# Notebook: antibody mutations against a strand face of a bacterial cupin

The target was a cupin from Betaproteobacteria, a member of a family known for its small β-barrel fold. The site was a chemical patchwork: acidic and basic side chains alternated along neighbouring strands, with greasy and aromatic residues between them. A binder therefore had to pair charges correctly while still burying nonpolar surface. The starting point was an antibody Fv with a heavy chain (HC) and a light chain (LC). Every structure here was modelled, and every binding outcome was a prediction computed from those models, not a measurement.

Target sequence: MSMHLMTIPPGAKSEPHYHVGYETGIYVLVGKVLTRWGAKLENEVISEAGEFLFIPAGVPHEAINLSTTEAARAVVARNHPAEQDQIQPYVAE

Starting antibody: VH: EVQLVESGGGLVKPGGSLRLSCAASGFSFERYRMHWVRQAPGKGLEWVSSIKLLGDKTYYADSVKGRFTISRDNSGNSLFLQMNSLRVEDTAVYYCARESYRRLGDDWAYYLDNWGQGTLVTVSS VL: QSVLTQTPSASGTPGQRVTISCSGSRSIIGSNDMYWFQQFPGAAPQLLIYRNSDRASGVPARFSGSKSDTSASLAISGLRSEDEAHYYCAAKEGSLNRYVFGGGTKVTVL

Predicted complex (target, then binder):
Amino acid sequence: MSMHLMTIPPGAKSEPHYHVGYETGIYVLVGKVLTRWGAKLENEVISEAGEFLFIPAGVPHEAINLSTTEAARAVVARNHPAEQDQIQPYVAE
Amino acid sequence: EVQLVESGGGLVKPGGSLRLSCAASGFSFERYRMHWVRQAPGKGLEWVSSIKLLGDKTYYADSVKGRFTISRDNSGNSLFLQMNSLRVEDTAVYYCARESYRRLGDDWAYYLDNWGQGTLVTVSS
Amino acid sequence: QSVLTQTPSASGTPGQRVTISCSGSRSIIGSNDMYWFQQFPGAAPQLLIYRNSDRASGVPARFSGSKSDTSASLAISGLRSEDEAHYYCAAKEGSLNRYVFGGGTKVTVL
């Protein structure tokens, strides 16, 4: 199990991807983040400070910091110590 | 309390334009997808358009595509429908509707739980 | 775009059970969540049922929804005079973020 702080710079958007073989729990400390998920990234939710987000293994997703001036920060927990080696890029239809 | 109030309806000639507004209050407007649904007099409901949270993804019924533009101003808690090249068959009451969501374990449910009172658009010579 | 077909009318006396049907293809009904809306004259529609059978907040238990691959049903048990309204089924096409409505059923309480 791993836990770390993640910072999303102002205006930053992750490339769509999914996690192979592990789940991710996120607790937002600061900021406002839009997450889109699903095979066509069709679902979406905004998360702010004090809110949790759960990402199952194998679910394509992307994240967008909605602030153009402030970084977003979150605690990220994963049930796998080597999570960076298990990330796959995803090309949405 | 959740409230949605449409405005901007009226009488317009074919080929004309109108801009509808929907003022939202009582909830965090930016967290909800929004829809326009219309109802011609004496007829059923017809979905018209929807818009995602950032306003960057928009969807239209085939009958209005290319003529209508949905937009939102999240800081001003407002939804809009710009209607150009209006036709007689666009005559209807236009409702704005909020699409709520609920997390059900690993799944999500979506539903149109709050509707405004509607604004009448009449397209006539 | 009548991909969802409803019977145009239904009637019953107070206390009876009335069932409204909504027909469509497997790709529309079988593959998507179904919804039911109630509309009184001069008023906006109100959500009754979502996710095929879940009642919206404040909706009495005498309203129930169900579906098969090509049909959805709304049942009103213990019919009351205040149930006289139009009822619309709908399906959500989630990837296109849009809804499709049936033509509506007028329920008359005799």
């Amino acid at each position: 199990m791993s836990m770390h702080l993640m910072t999303i710079p102002p205006g930053a958007k992750s490339e769509p991807h999914y996690h192979v073989g592990y789940e991710t729990g996120i607790y937002v400390l600061v900021g406002k983040v839009l997450t889109r998920w699903g095979a066509k990234l069709e679902n979406e939710v905004i998360s702010e400070a004090g809110e949790f987000l759960f990402i199952p293994a194998g679910v394509p997703h992307e994240a967008i910091n909605l602030s153009t001036t402030e970084a977003a920060r979150a605690v990220v927990a994963r049930n796998h110590p080597a999570e960076q080696d298990q990330i796959q890029p995803y090309v949405a239809e | 309390e959740v409230q949605l109030v449409e405005s901007g309806g009226g009488l317009v000639k074919p080929g004309g334009s109108l801009r509808l507004s929907c003022a939202a209050s009582g909830f965090s407007f930016e967290r909800y997808r929004m829809h326009w649904v219309r109802q011609a007099p004496g007829k059923g409901l017809e979905w018209v358009s929807s818009i995602k949270l950032l306003g960057d993804k928009t969807y239209y019924a085939d009958s209005v595509k290319g003529r209508f533009t949905i937009s939102r101003d999240n800081s001003g808690n407002s939804l809009f429908l710009q209607m150009n090249s209006l036709r007689v068959e666009d005559t209807a009451v236009y409702y704005c509707a909020r699409e709520s969501y609920r997390r059900l374990g690993d799944d999500w449910a979506y539903y149109l739980d709050n509707w405004g009172q509607g604004t009448l658009v009449t397209v006539s010579s | 775009q009548s991909v969802l077909t409803q019977t145009p009318s239904a009637s019953g006396t107070p206390g009876q059970r009335v069932t409204i049907s909504c027909s469509g293809s497997r790709s529309i009904i079988g593959s998507n969540d179904m919804y039911w809306f109630q509309q009184f004259p001069g008023a906006a529609p109100q959500l009754l049922i979502y996710r095929n059978s879940d009642r919206a907040s404040g909706v009495p238990a005498r309203f129930s929804g169900s579906k098969s691959d090509t049909s959805a049903s709304l049942a009103i048990s213990g019919l009351r005079s205040e149930d006289e309204a139009h009822y619309y089924c709908a399906a959500k096409e989630g990837s296109l973020n849009r809804y499709v409505f049936g033509g509506g059923t007028k329920v008359t309480v005799l």

Numbering ran sequentially along each chain. In the starting model, HC E30 and R31 (CDR-H1) paired with target K32 and with E48 and E51. HC K52, L53 and L54 (CDR-H2) covered E42 to I46, L34 and L66, and HC D56 paired with R36. In CDR-H3, HC W108 lay against W37 and V45. Each mutant below was compared with the baseline, the best design up to that point.

## 1. HC R31K + D106I + Y110F

HC R31 formed salt bridges with target E48 and E51 and hydrogen-bonded through its side chain to the backbone of I46. HC D106 only grazed F54, and HC Y110 hydrogen-bonded to N43.

With R31K + D106I + Y110F applied, binding to the target was presumably enhanced, and the mutant became the new baseline. K31 kept the E48 salt bridge but lost the one to E51. I106 now packed against F54, and F110 reached W37 and V45 as well as N43. Trading an acid for a greasy side chain beside F54 may have helped, though the three mutations were not separated.

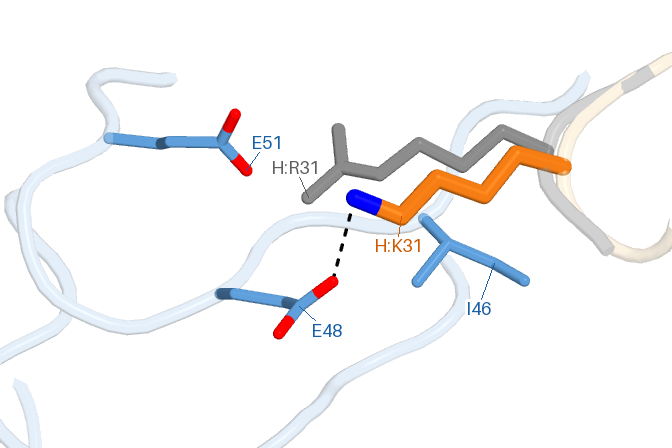
Close-up of HC R31K, old side chain in gray and new one in orange, with target residues I46, E48 and E51 in blue. Only one of the repeated predictions is pictured each time, with dashes for its possible hydrogen bonds; the text counts only contacts that most of the models share.

## 2. HC R33L + K52R + F110H

HC R33 (CDR-H1) hydrogen-bonded to the backbone of target E42. HC K52 did the same to L41 and rested on E44, with its charge uncomfortably near R36. HC F110 packed on W37, N43 and V45.

R33L + K52R + F110H was likely a major setback, so the baseline stood. L33 found no lasting contact and H110 only brushed W37. R52 gained a salt bridge with E44 but still sat near R36. Leucine cannot replace arginine's hydrogen bond, which may explain part of the loss.

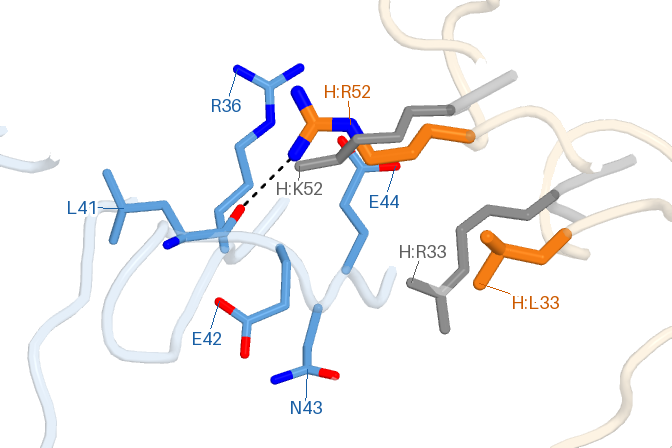
Close-up of HC K52R and HC R33L with target residues R36, L41, E42, N43 and E44.

## 3. HC K52F

This mutation tested position 52 in CDR-H2 alone. As before, K52 lay on target E44, hydrogen-bonded to the backbone of L41 and put its positive charge close to R36.

The K52F mutant's predicted binding to the target outperformed the baseline, and F52 was carried forward. The ring packed on R36, E42 and E44, and HC R33 now packed on E44 too. HC Y101 lost its packing on V45. Swapping a positive charge near R36 for an uncharged aromatic ring probably suited this spot.

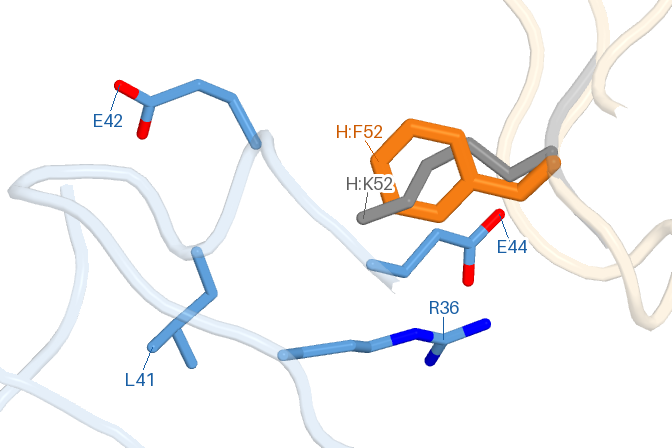
Close-up of HC K52F with target residues R36, L41, E42 and E44.

## 4. HC K57L + Y101G + R103K

HC K57 in CDR-H2 sat near target R36, which carries the same charge. In CDR-H3, HC Y101 made slight contact with V45 and HC R103 packed on target F52.

The K57L + Y101G + R103K mutant was predicted to show far weaker binding than the baseline, which was kept. L57 made only glancing contact with R36, and G101 made none. K103 exchanged its packing for a side-chain hydrogen bond to the backbone of target F52. Glycine has no side chain to offer V45, a possible contributor, but the contacts did not account for so large a drop.

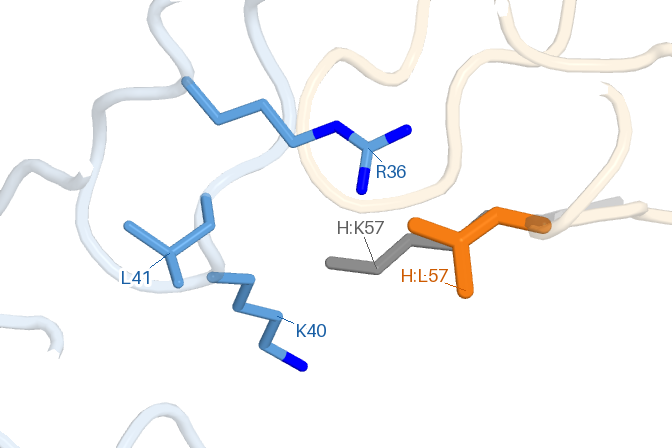
Close-up of HC K57L with target residues R36, K40 and L41.

## 5. HC F52W + L53Y + LC S95F

HC F52 packed on target R36, E42 and E44. Its neighbour L53 covered E44, V45 and I46 and made a hydrogen bond from its own backbone to E44. LC S95 (CDR-L3) made only passing contact with K40 and E42.

With F52W + L53Y + S95F applied, binding to the target was presumably much reduced, and the baseline did not change. The model gave no trustworthy placement for the mutant, so its contacts could not be read. All three new side chains were larger, and crowding is one possible cause.

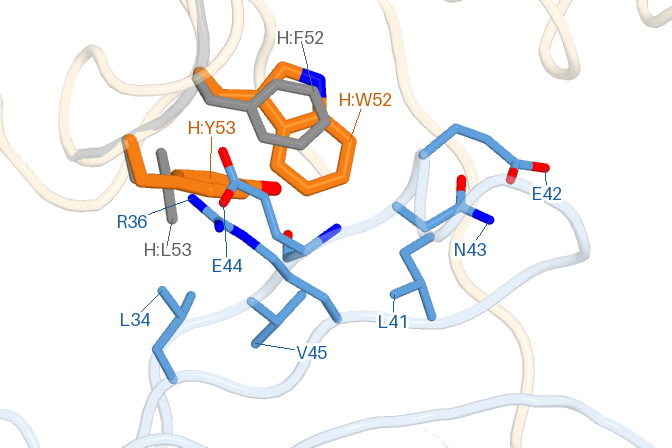
Close-up of HC L53Y and HC F52W, laid onto the earlier design's pose, with target residues L34, R36, L41, E42, N43, E44 and V45.

## 6. HC K31H + D56F + I106H

HC K31 held a salt bridge with target E48 and packed on I46. HC D56 paired with R36, and HC I106 packed on F54.

K31H + D56F + I106H was likely a severe setback, leaving the baseline in place. Again the modelled complex did not settle into a reliable arrangement. Phenylalanine cannot form the salt bridge that D56 made with R36, which may have contributed, but the mutations were tested only together.

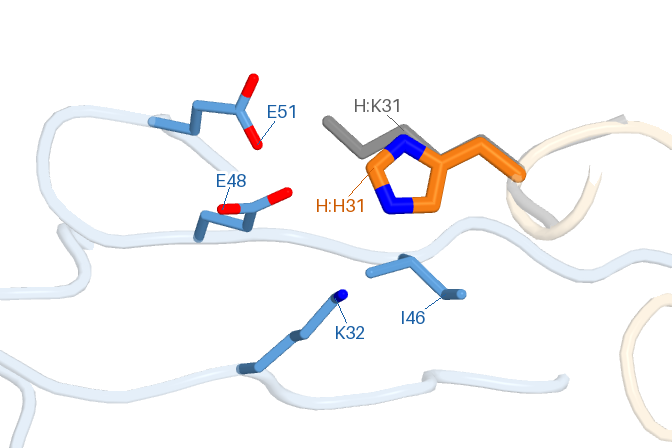
Close-up of HC K31H, laid onto the earlier design's pose, with target residues K32, I46, E48 and E51.

## 7. HC L53I

HC L53 was changed alone. It packed on target E44, V45 and I46, while its backbone hydrogen-bonded to E44.

The L53I mutant's predicted binding to the target paralleled the baseline, and L53 was retained. I53 kept the backbone hydrogen bond and the packing on E44 and I46, but not on V45. HC Y101 took up packing there and hydrogen-bonded to the backbone of I46. Leucine and isoleucine are similar in size and equally nonpolar, which probably explains the tie.

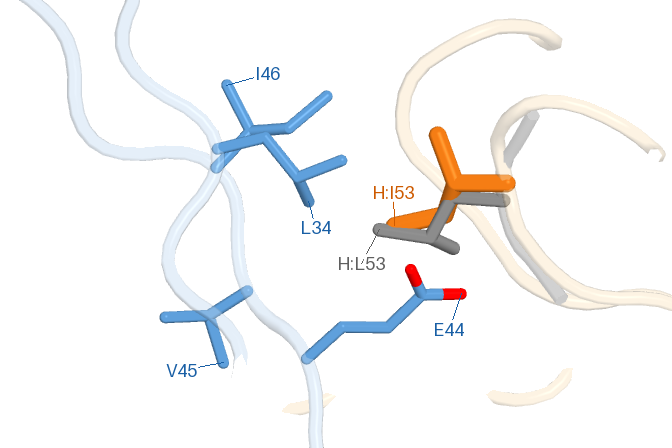
Close-up of HC L53I with target residues L34, E44, V45 and I46.

## 8. HC L53R + F110H + LC S95Y

The same HC L53 contacts were at stake, along with HC F110 packing on target W37 and the slight touch of LC S95 on K40 and E42.

The L53R + F110H + S95Y mutant was predicted to show far weaker binding than the baseline, which stayed. No dependable pose emerged. A charged arginine would be a poor substitute for leucine beside V45 and I46, a plausible but unisolated cause.

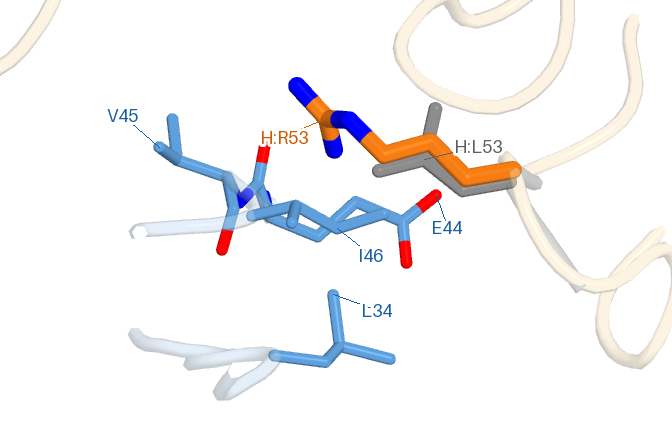
Close-up of HC L53R, laid onto the earlier design's pose, with target residues L34, E44, V45 and I46.

## 9. HC I106V

HC I106 in CDR-H3 packed on target F54, and here it was shortened slightly with nothing else altered.

With I106V applied, binding to the target was presumably maintained, and I106 remained in the baseline. V106 still packed on F54. Both side chains are branched and nonpolar, and the small loss of bulk seemed to be tolerated.

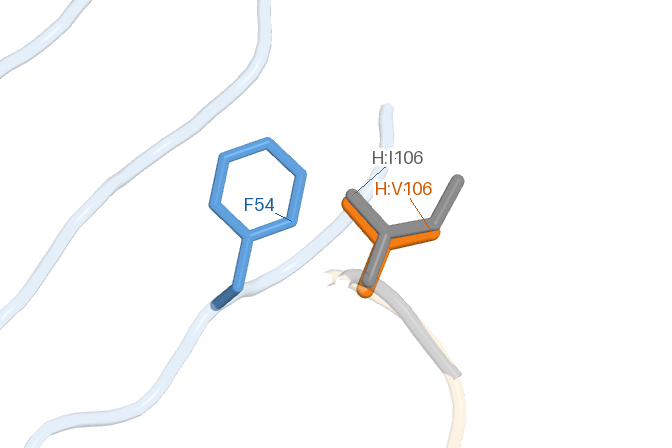
Close-up of HC I106V with target residue F54.

## 10. HC F52Q + F110V + LC N97K

HC F52 covered target R36, E42 and E44, and HC F110 packed on W37. LC N97 (CDR-L3) packed on E42 and hydrogen-bonded to its backbone.

F52Q + F110V + N97K was likely a serious setback, and the baseline held. The mutant had no reliable modelled pose. Two aromatic rings were lost at once, which may have cost nonpolar contact, but the share due to each mutation is unknown.

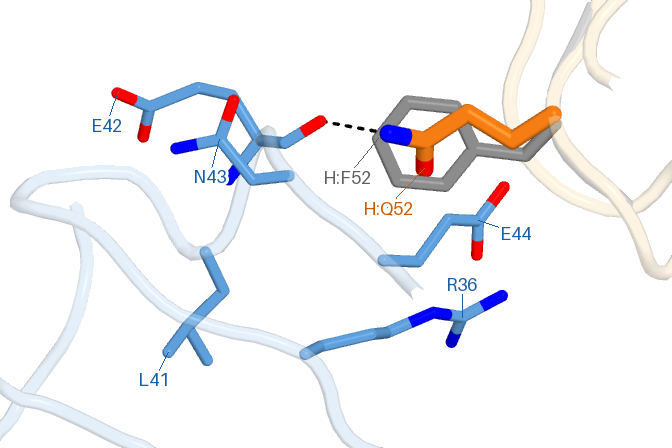
Close-up of HC F52Q with target residues R36, L41, E42, N43 and E44.

## 11. HC L53F + L54F + LC S95P

HC L53 lay over target E44, V45 and I46, and HC L54 over L34 and L66. LC S95 remained at the margin near K40 and E42.

The L53F + L54F + S95P mutant's predicted binding to the target underperformed the baseline, which was unchanged. F53 kept its contacts and added L34, F54 still covered L34 and L66, and HC K57 hydrogen-bonded to the backbone of K40 and L41. However, HC E30 lost its salt bridge with K32. That loss may have outweighed the added packing.

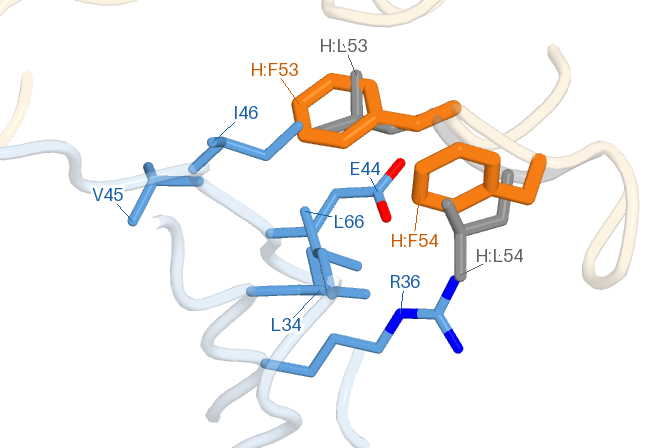
Close-up of HC L53F and HC L54F with target residues L34, R36, E44, V45, I46 and L66.

## 12. HC F52L

This was a single test of the ring at HC 52, which packed on target R36, E42 and E44.

The F52L mutant was predicted to show far weaker binding than the baseline, so F52 stayed. L52 still packed on E42 and E44 but no longer on R36. HC K57 moved onto R36, and HC L54 lost L66. Leucine is smaller and lacks the flat ring, so it probably filled this spot less well.

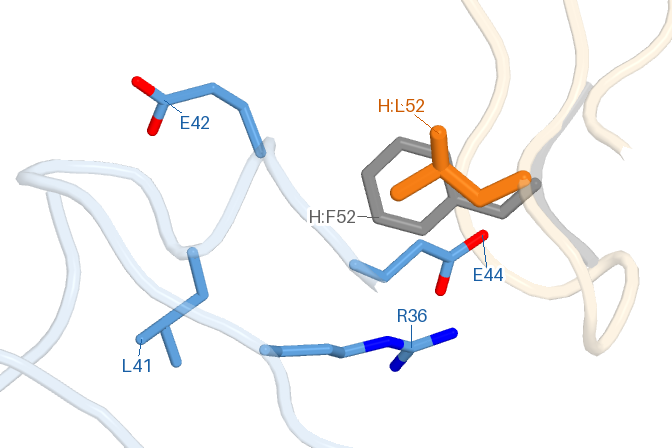
Close-up of HC F52L with target residues R36, L41, E42 and E44.

## 13. HC F52W + L54W + LC G94L

HC F52 and L54 held the contacts already described, and LC G94 (CDR-L3) lightly touched target E42.

With F52W + L54W + G94L applied, binding to the target was presumably greatly reduced, and the baseline carried on. W52 kept every F52 contact and added L41, while W54 exchanged L34 for I64. HC R33 even gained a salt bridge with E44. The contacts did not explain the large loss.

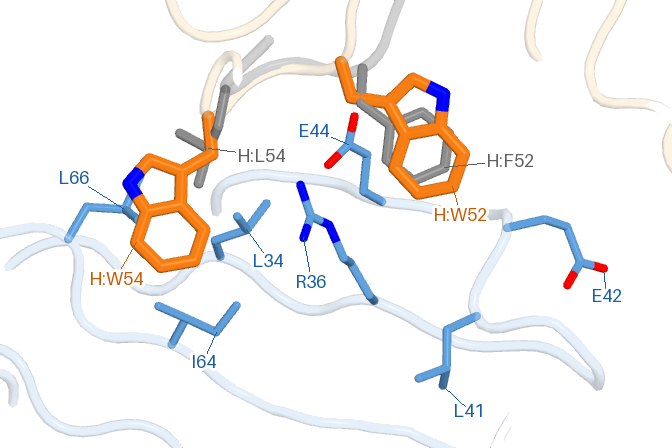
Close-up of HC F52W and HC L54W with target residues L34, R36, L41, E42, E44, I64 and L66.

## 14. HC R33Q + F52L + LC G94Y

HC R33 hydrogen-bonded to the backbone of target E42 and packed on E44, which F52 also covered. LC G94 still only grazed E42.

R33Q + F52L + G94Y was likely a large setback, and the baseline was kept. No credible pose was obtained. F52L had already looked costly alone, so it probably contributed here. The effects of R33Q and G94Y could not be separated.

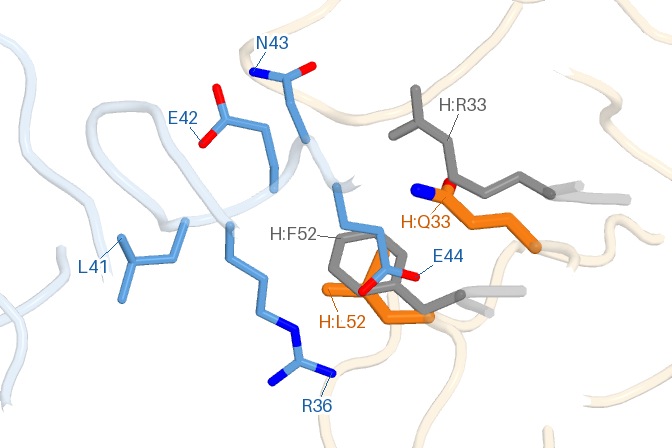
Close-up of HC F52L and HC R33Q with target residues R36, L41, E42, N43 and E44.

## 15. HC K57R + LC K92R + N97V

HC K57 sat near target R36, like charge facing like. LC K92 had no steady contact, and LC N97 packed on E42 and hydrogen-bonded to its backbone.

The K57R + K92R + N97V mutant's predicted binding to the target outperformed the baseline, and it became the new one. R57 stayed near R36 but hydrogen-bonded to the backbone of K40 and L41. HC R33 gained a salt bridge with E44. V97 barely met E42, R92 touched nothing lasting, and HC F52 lost R36. The new backbone hydrogen bonds may have offset these losses, though no mutation was isolated.

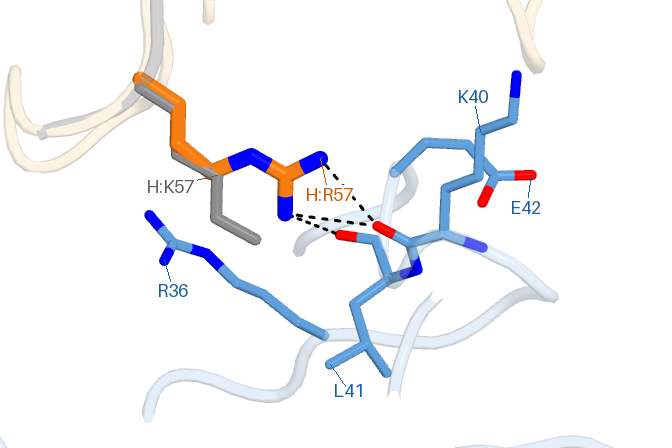
Close-up of HC K57R with target residues R36, K40, L41 and E42.

## Final design and what the site favors

This last mutant was the overall best, predicted to bind far better than the starting antibody.

Final antibody: VH: EVQLVESGGGLVKPGGSLRLSCAASGFSFEKYRMHWVRQAPGKGLEWVSSIFLLGDRTYYADSVKGRFTISRDNSGNSLFLQMNSLRVEDTAVYYCARESYRRLGIDWAFYLDNWGQGTLVTVSS VL: QSVLTQTPSASGTPGQRVTISCSGSRSIIGSNDMYWFQQFPGAAPQLLIYRNSDRASGVPARFSGSKSDTSASLAISGLRSEDEAHYYCAAREGSLVRYVFGGGTKVTVL

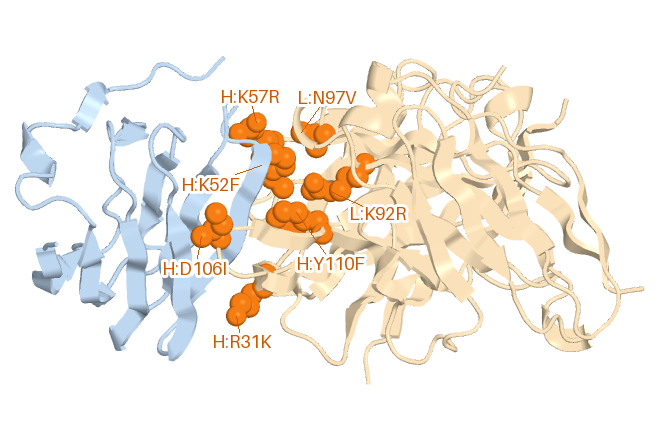
The whole final complex, target in pale blue and binder in pale orange, with the side chains that differ from the start shown as orange spheres.

The predictions favor a binder that answers the target's charges at the edges and covers its nonpolar strand residues in the middle. The clearest lesson is at HC 52: phenylalanine beat lysine and, by a wide margin, leucine in single tests. Tryptophan, arginine and glutamine appeared only in losing combinations, so their own effects remain uncertain. At HC 53, leucine or isoleucine suits E44 and I46. At HC 106, isoleucine or valine suits F54.

Other positions carry weaker evidence. The final model keeps HC E30 and K31 opposite K32 and E48, D56 opposite R36, and R33 near E42 and E44. It also keeps leucine at HC 54 over L34 and L66, and aromatic W108 and F110 near W37. Arginine at HC 57 looks promising for reaching the backbone of K40 and L41, but it arrived with other mutations.

The predictions advise against replacing the HC 52 ring with leucine. They also urge caution over polar or charged replacements at the greasy positions, loss of the charge pairs, and extra bulk in CDR-H2. Added contacts alone were no guarantee: some mutants gained them and were still predicted to bind worse.